Designing a nanobody against an LprI-like domain protein

We begin at a phenylalanine, an oily aromatic ring among the glutamates and lysines of a helical surface. It belongs to our target, a lysozyme inhibitor LprI-like N-terminal domain-containing protein.

Here is the target: MKKIMILAVSLIVSISSFAGYKDDMMIRMEIKEKSVEKSFGGSNAEMKNAAAAIYEGWDEELNKVYKLLMAKLSKNEQLKLRDEERAWIKKRDKKAKAEANTFCDTVNGERLCGTGYGLAYTESLIATTKERAVELSKRYEKLK

And here is the starting nanobody: EVQLVESGGGLVQAGGSLRLSCVASGITFSSRFMAWYRQPPGNERDWVATILSSTTFYADSVKGRFTVSRDNAKNTLYLQMNSLEPEDTATYYCWDFYYKIWGQGTLVTVSS

Predicted starting complex, target first:
Amino acid sequence: MKKIMILAVSLIVSISSFAGYKDDMMIRMEIKEKSVEKSFGGSNAEMKNAAAAIYEGWDEELNKVYKLLMAKLSKNEQLKLRDEERAWIKKRDKKAKAEANTFCDTVNGERLCGTGYGLAYTESLIATTKERAVELSKRYEKLK
Amino acid sequence: EVQLVESGGGLVQAGGSLRLSCVASGITFSSRFMAWYRQPPGNERDWVATILSSTTFYADSVKGRFTVSRDNAKNTLYLQMNSLEPEDTATYYCWDFYYKIWGQGTLVTVSS
Repeated sequence: MKKIMILAVSLIVSISSFAGYKDDMMIRMEIKEKSVEKSFGGSNAEMKNAAAAIYEGWDEELNKVYKLLMAKLSKNEQLKLRDEERAWIKKRDKKAKAEANTFCDTVNGERLCGTGYGLAYTESLIATTKERAVELSKRYEKLK
Repeated sequence: EVQLVESGGGLVQAGGSLRLSCVASGITFSSRFMAWYRQPPGNERDWVATILSSTTFYADSVKGRFTVSRDNAKNTLYLQMNSLEPEDTATYYCWDFYYKIWGQGTLVTVSS
């Protein structure tokens, strides 16, 4: 009984270890997203906090794979990736602001933003950061 | 005028399936943040599912049985309901987070 349970737990962990880096990352983030899922039926504050937690997870995953990739790249390739990432950050932030601004109107010469602004901003960050983490994970997997 | 119109409700036996639709009119459908709620007879409106631009979220009571989806070309939000139970009997409403409007609702009755 105990030996079979220990073996089963070890097998589950081993199966996870055999997946590629990208697939392992996706599993970690699926668990994180499911852990906060109920908050998306809650208050605006609960939804914003859950979205922030998901973004933090994707940001952590992106930073992790970026470091792994940098550790395997030549000096010239490292410089190219740094410049690429700086440009990507500017595009990410511009897109997030643009998407969040769709929740804003001008009323009597004053800009007013709806309660959805912050959630839309964070949702945009989630989408672009996930996309980037997946892209860099694929590059990492292709290295020798 | 912006309107949301739900359809696809009806009477179905337990274990059956229904697909609800919510059509947006009066705008180019560009909202990425929408939800389904339901109101059982004599009860408060309960959250069912939420769709954001990249992800979907479900109440525990419907997870694995219901699927929310969207067709932006048709300005339509869907709720696919499988393995229906009598406890799913309710009026179902769609909600738009940007326009902060409800639809009229569509009644789903699940008989045992």

All structures and binding effects are model predictions, and experiments might tell a different story. Numbering runs sequentially along each chain, not by an antibody scheme.

That ring is the target's Phe40. The nanobody meets it with CDR2 and the neighbouring framework, while CDR1 and CDR3 reach the target's Phe103. Each variant is made from the working design, the best one so far.

1. We first change the binder's Phe57 to Leu, in CDR2, where the ring rests on the target's Glu37 and Phe40. The modelled interaction gets much weaker, and no reliable pose emerges. Leucine is still hydrophobic, so the ring's size or flatness probably matters.

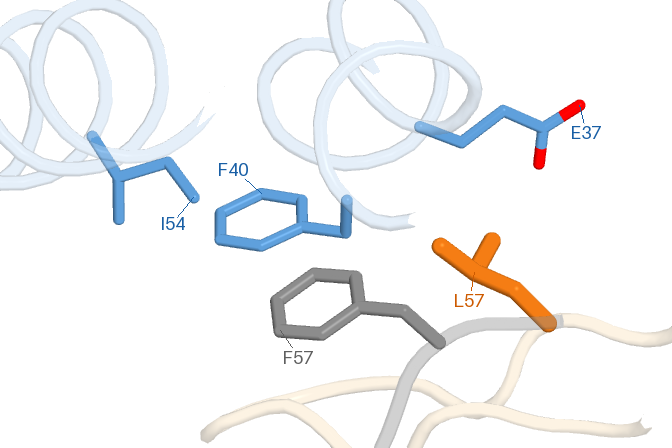
Phe57 to Leu, with the old side chain gray, the new one orange, and target residues Glu37, Phe40 and Ile54 blue. The close-ups each come from a single predicted structure, whose polar contacts are dashed; the text counts only contacts that most of the models share.

2. Next we pair Arg32 to Lys in CDR1 with Leu52 to His in CDR2. The arginine grazes the target's Glu99, and the leucine lies against its Phe40 and Glu123. The modelled interaction becomes far weaker, with no dependable placement. Polar histidine may suit that aromatic neighbour poorly, but we cannot separate the mutations.

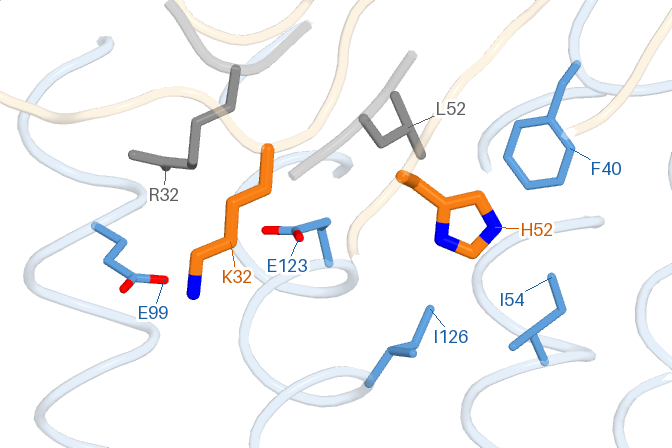
Arg32 to Lys and Leu52 to His, with target residues including Phe40, Glu99 and Glu123.

3. Now take Ser54 to Thr, where the CDR2 backbone hydrogen-bonds to the target's Glu123. The modelled interaction gets stronger, and this becomes the working design. The same bond remains, so the contacts offer no explanation, though the branched side chain might steady the loop.

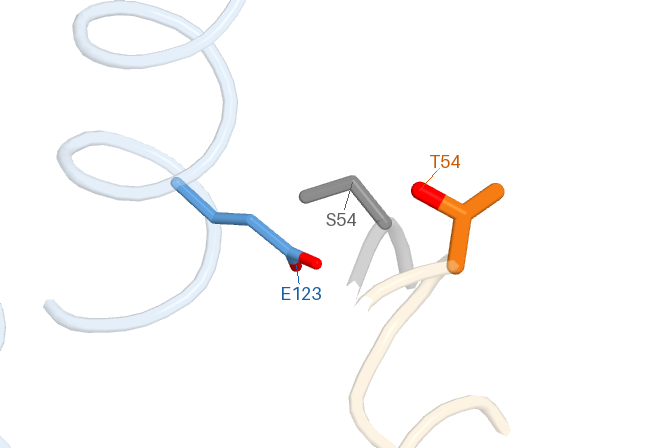
Ser54 to Thr beside the target's Glu123, with the old binder laid onto the new pose.

4. Further along CDR2 we try Tyr58 to Asn, at a backbone hydrogen bond to the target's Glu37. This weakens the modelled interaction. The bond survives, leaving the loss unexplained by contacts.

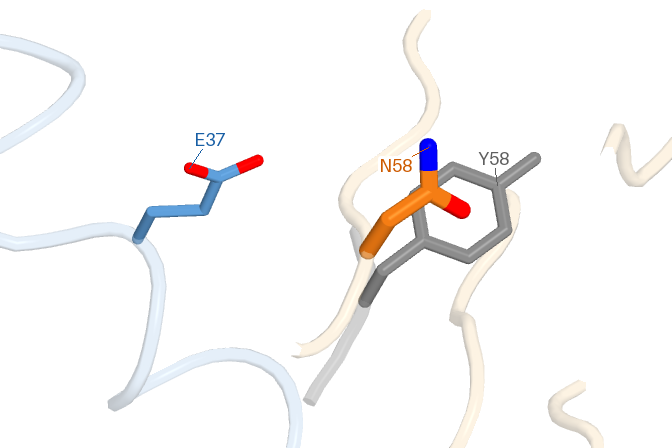
Tyr58 to Asn beside the target's Glu37.

5. This variant combines Leu52 to Val and Thr55 to Asn in CDR2. The leucine currently touches the target's Phe40, Leu119 and Glu123, and the threonine hydrogen-bonds to that glutamate. We get a much weaker modelled interaction and no trustworthy pose. Shorter hydrophobic reach, altered bonding geometry or both could be responsible.

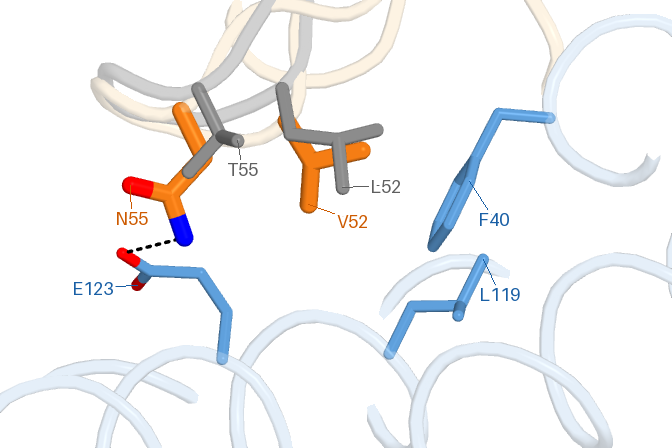
Leu52 to Val and Thr55 to Asn, with the target's Phe40, Leu119 and Glu123.

6. In CDR1 we change Phe33 to Ser. The ring sits against the target's Phe103, Gly116, Leu119 and Ala120. The modelled interaction weakens sharply. Serine hydrogen-bonds to the target's Glu123, but the binder shifts, and its residues 53 to 55 lose their bonds to that glutamate. A small polar group seems a poor match for this nonpolar patch.

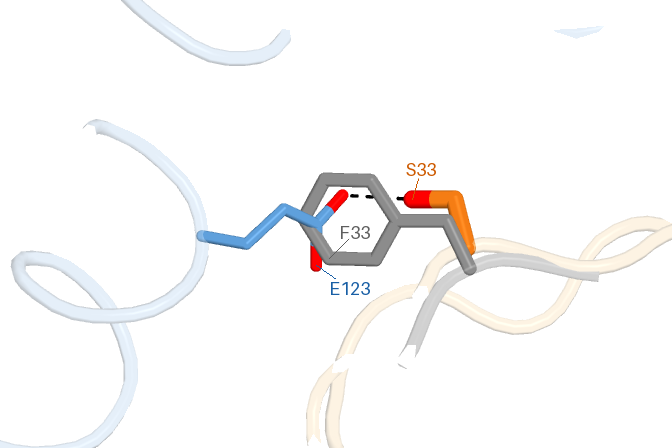
Phe33 to Ser near the target's Glu123, with the old binder overlaid on the new pose.

7. What about Phe33 to Leu, replacing the same ring on the same patch? The modelled interaction gets weaker. Leucine meets the target's Met47 and Leu119 and bonds through its backbone to Glu123, while CDR2 again loses its bonds there as the binder moves. Keeping hydrophobic character may be why this costs less than serine.

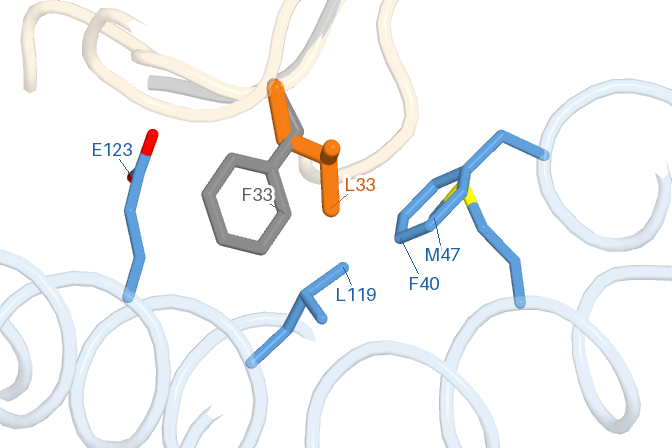
Phe33 to Leu with the target's Phe40, Met47, Leu119 and Glu123, the old binder overlaid on the new pose.

8. We return to the backbone contact with the target's Glu37 for Tyr58 to Arg. The result is a weaker modelled interaction. The bond persists, arginine adds no salt bridge, and the binder's Asp60 now lies near Glu37. Those like charges may repel, though the loss with asparagine too suggests that tyrosine helps support this region.

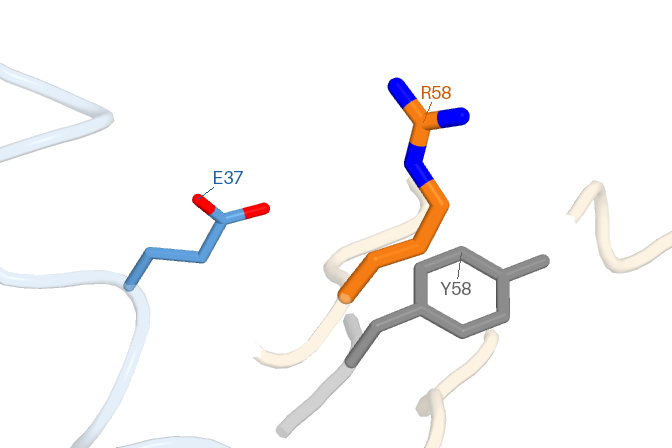
Tyr58 to Arg beside the target's Glu37.

9. Here Phe33 to Arg comes with Ser53 to Thr. The ring covers the target's patch around Phe103 and Leu119, while the CDR2 serine bonds to its Glu123 through backbone and side chain. The modelled interaction is far weaker, and the binder cannot be placed reliably. A charge on that nonpolar patch is a plausible cause, but threonine may contribute.

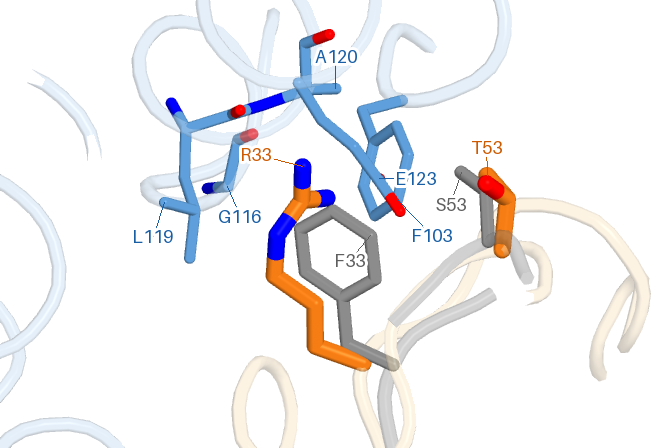
Phe33 to Arg and Ser53 to Thr laid onto the earlier pose, with target residues including Phe103, Leu119 and Glu123.

10. Consider Thr56 to His, at a CDR2 residue that only brushes the target's Glu37. The modelled interaction weakens. Histidine finds no lasting contact, and the contacts say little about why it fares worse.

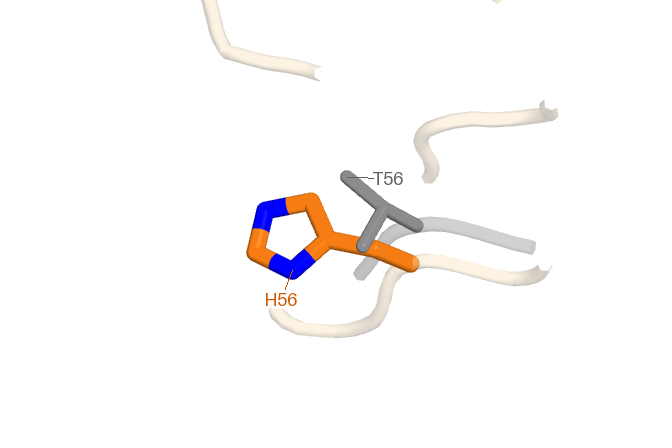
Thr56 to His, with no target residue close enough to draw.

11. Next door we try Thr55 to Ser, where threonine hydrogen-bonds to the target's Glu123. This strengthens the modelled interaction, so Ser55 joins Thr54 in the working design. Both backbone and side chain now bond to the glutamate. Dropping the methyl while keeping the hydroxyl may let the loop fit better around the carboxylate.

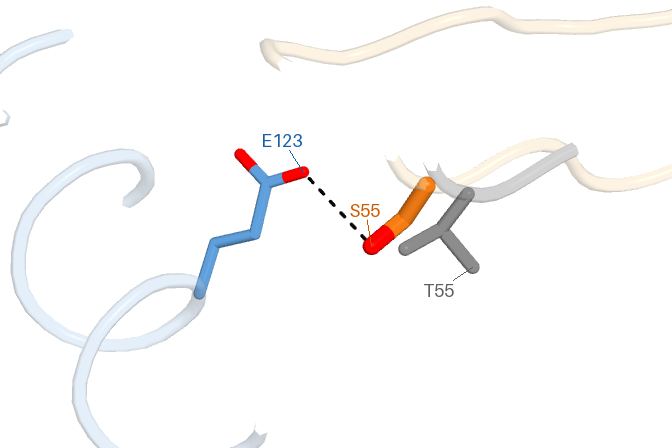
Thr55 to Ser beside the target's Glu123.

12. Now we make Leu52 to Asn, where leucine contacts the target's Phe40, Leu119 and Glu123. The modelled interaction comes out weaker. The pose shifts, and asparagine touches only the glutamate. Since the side chains are similar in size, polarity is the likely problem.

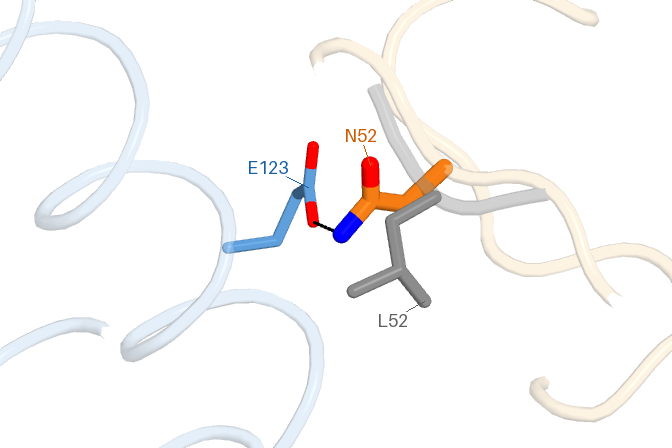
Leu52 to Asn near the target's Glu123, with the old binder overlaid on the new pose.

13. Back in CDR1, Phe29 to Leu replaces a ring that leans on the target's Asp105. We see a weaker modelled interaction. Leucine holds no persistent contact, and the binder's Arg32 leaves the target's Phe103. Perhaps the larger ring helps position the loop.

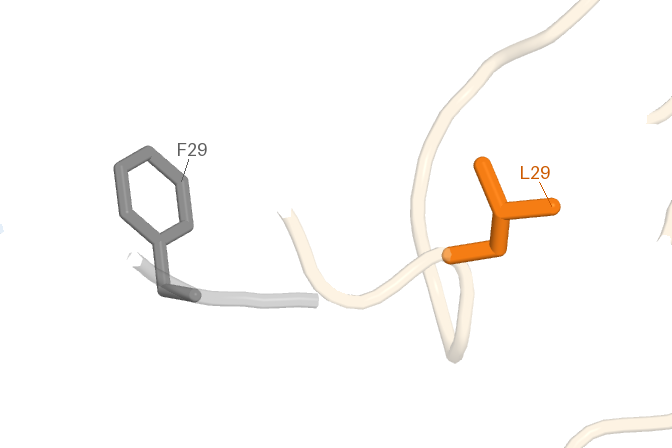
Phe29 to Leu, with the old binder overlaid on the new pose and no target residue near enough to draw.

14. We next change Phe33 to Met, at the ring facing the target's Phe103, Gly116, Leu119 and Ala120. The modelled interaction is essentially unchanged, and we keep phenylalanine. In a shifted pose, methionine reaches the target's Phe40, Met47 and Leu119, with a backbone bond to Glu123. The binder's Ser55 gains a bond to the target's Glu33, while its Ser53 loses one to Glu123. Gains and losses apparently balance.

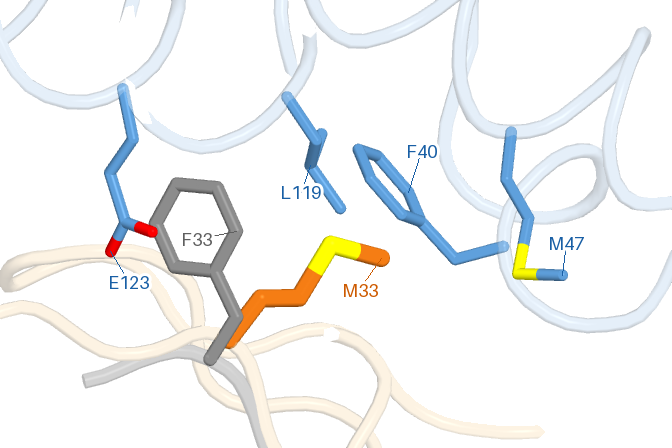
Phe33 to Met with the target's Phe40, Met47, Leu119 and Glu123, the old binder overlaid on the new pose.

15. In CDR3, Tyr98 to Gly removes a ring that now lies on the target's Gly114. The modelled interaction gets weaker. Glycine only skims the target's Thr115, and the binder's Phe29 parts from the target's Asp105. Lost surface and a looser loop could both contribute.

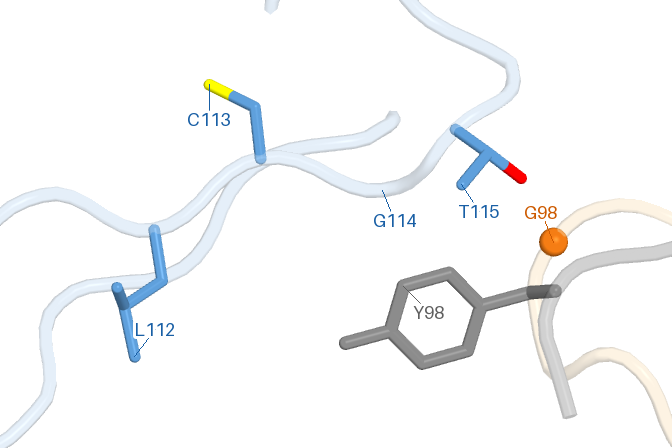
Tyr98 to Gly with the target's Leu112, Cys113, Gly114 and Thr115.

16. At the start of CDR2 we try Thr50 to Phe, where threonine hydrogen-bonds to the backbone of the target's Phe40. The modelled interaction becomes much weaker. The new ring touches the target's Phe40 and Met47, but that bond is gone and the binder moves. Added bulk probably disrupts a fit suited to a small hydroxyl side chain.

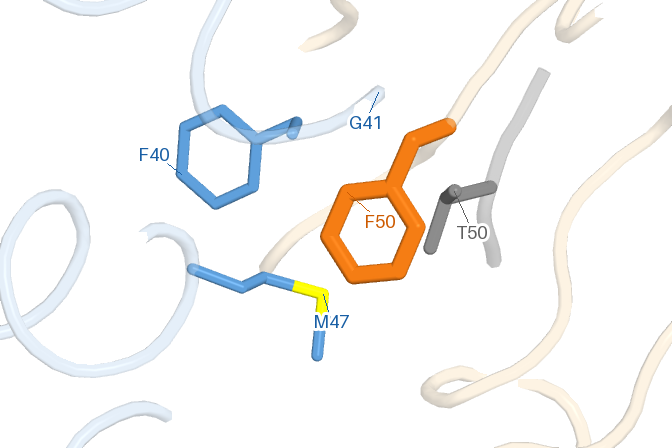
Thr50 to Phe with the target's Phe40, Gly41 and Met47.

17. Now we combine Phe33 to Leu with Lys100 to Asp. The ring occupies the target's patch around Phe103 and Leu119, while the CDR3 lysine has no stable target contact. The modelled interaction gets stronger, and we keep both mutations. In a shifted pose, leucine meets the target's Phe40, Met47 and Leu119 and makes a backbone bond to Glu123. The binder's Trp47 gains a bond to the target's Phe40 backbone, and its Ser55 and Phe57 reach the target's Glu33. Aspartate has no stable contact either, so its role is unclear. Leucine alone weakens the modelled interaction in variant 7, but that variant lacks both Asp100 and Ser55, so no single mutation gets the credit.

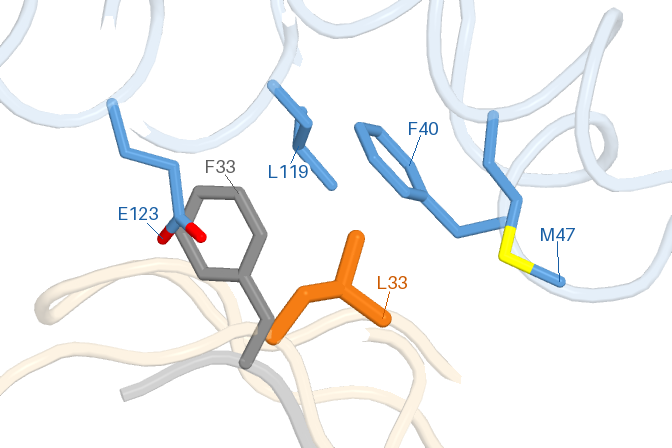
Phe33 to Leu with the target's Phe40, Met47, Leu119 and Glu123, the old binder overlaid on the new pose.

That gives us the best design overall, carrying Leu33, Thr54, Ser55 and Asp100. Its interface is confidently predicted, and its modelled interaction is much stronger than at the start.

Here is its sequence: EVQLVESGGGLVQAGGSLRLSCVASGITFSSRLMAWYRQPPGNERDWVATILSTSTFYADSVKGRFTVSRDNAKNTLYLQMNSLEPEDTATYYCWDFYYDIWGQGTLVTVSS

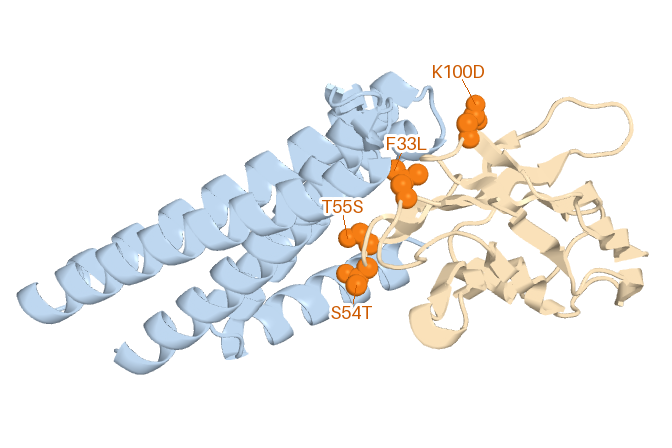
The whole final complex, with the target pale blue, the binder pale orange, and side chains that differ from the start as orange spheres.

So what does this target want? The predictions favor a hydrophobic collar around its Phe40, built from the binder's Trp47, Leu52, an aromatic Phe57 and a sizeable nonpolar residue at 33, whose best identity depends on context. In the final pose, CDR3 adds aromatics: Trp95 and Phe97 lie on the target's Met47, and Tyr98 covers its patch around Phe103 and Leu119 and bonds to its Glu123.

Among polar binder residues, the predictions favor small hydroxyl side chains: Thr50 for the target's Phe40 backbone, Ser55 for a nearby glutamate, and threonine at 54. The framework's Asp60 and Lys63 form salt bridges with the target's Lys38 and Glu37, respectively, though no variant tests them.

They also favor keeping the binder's Phe29, Thr56, Tyr58 and Tyr98, and avoiding polar side chains at 33 and 52, a bulky ring at 50, or loss of the ring at 57.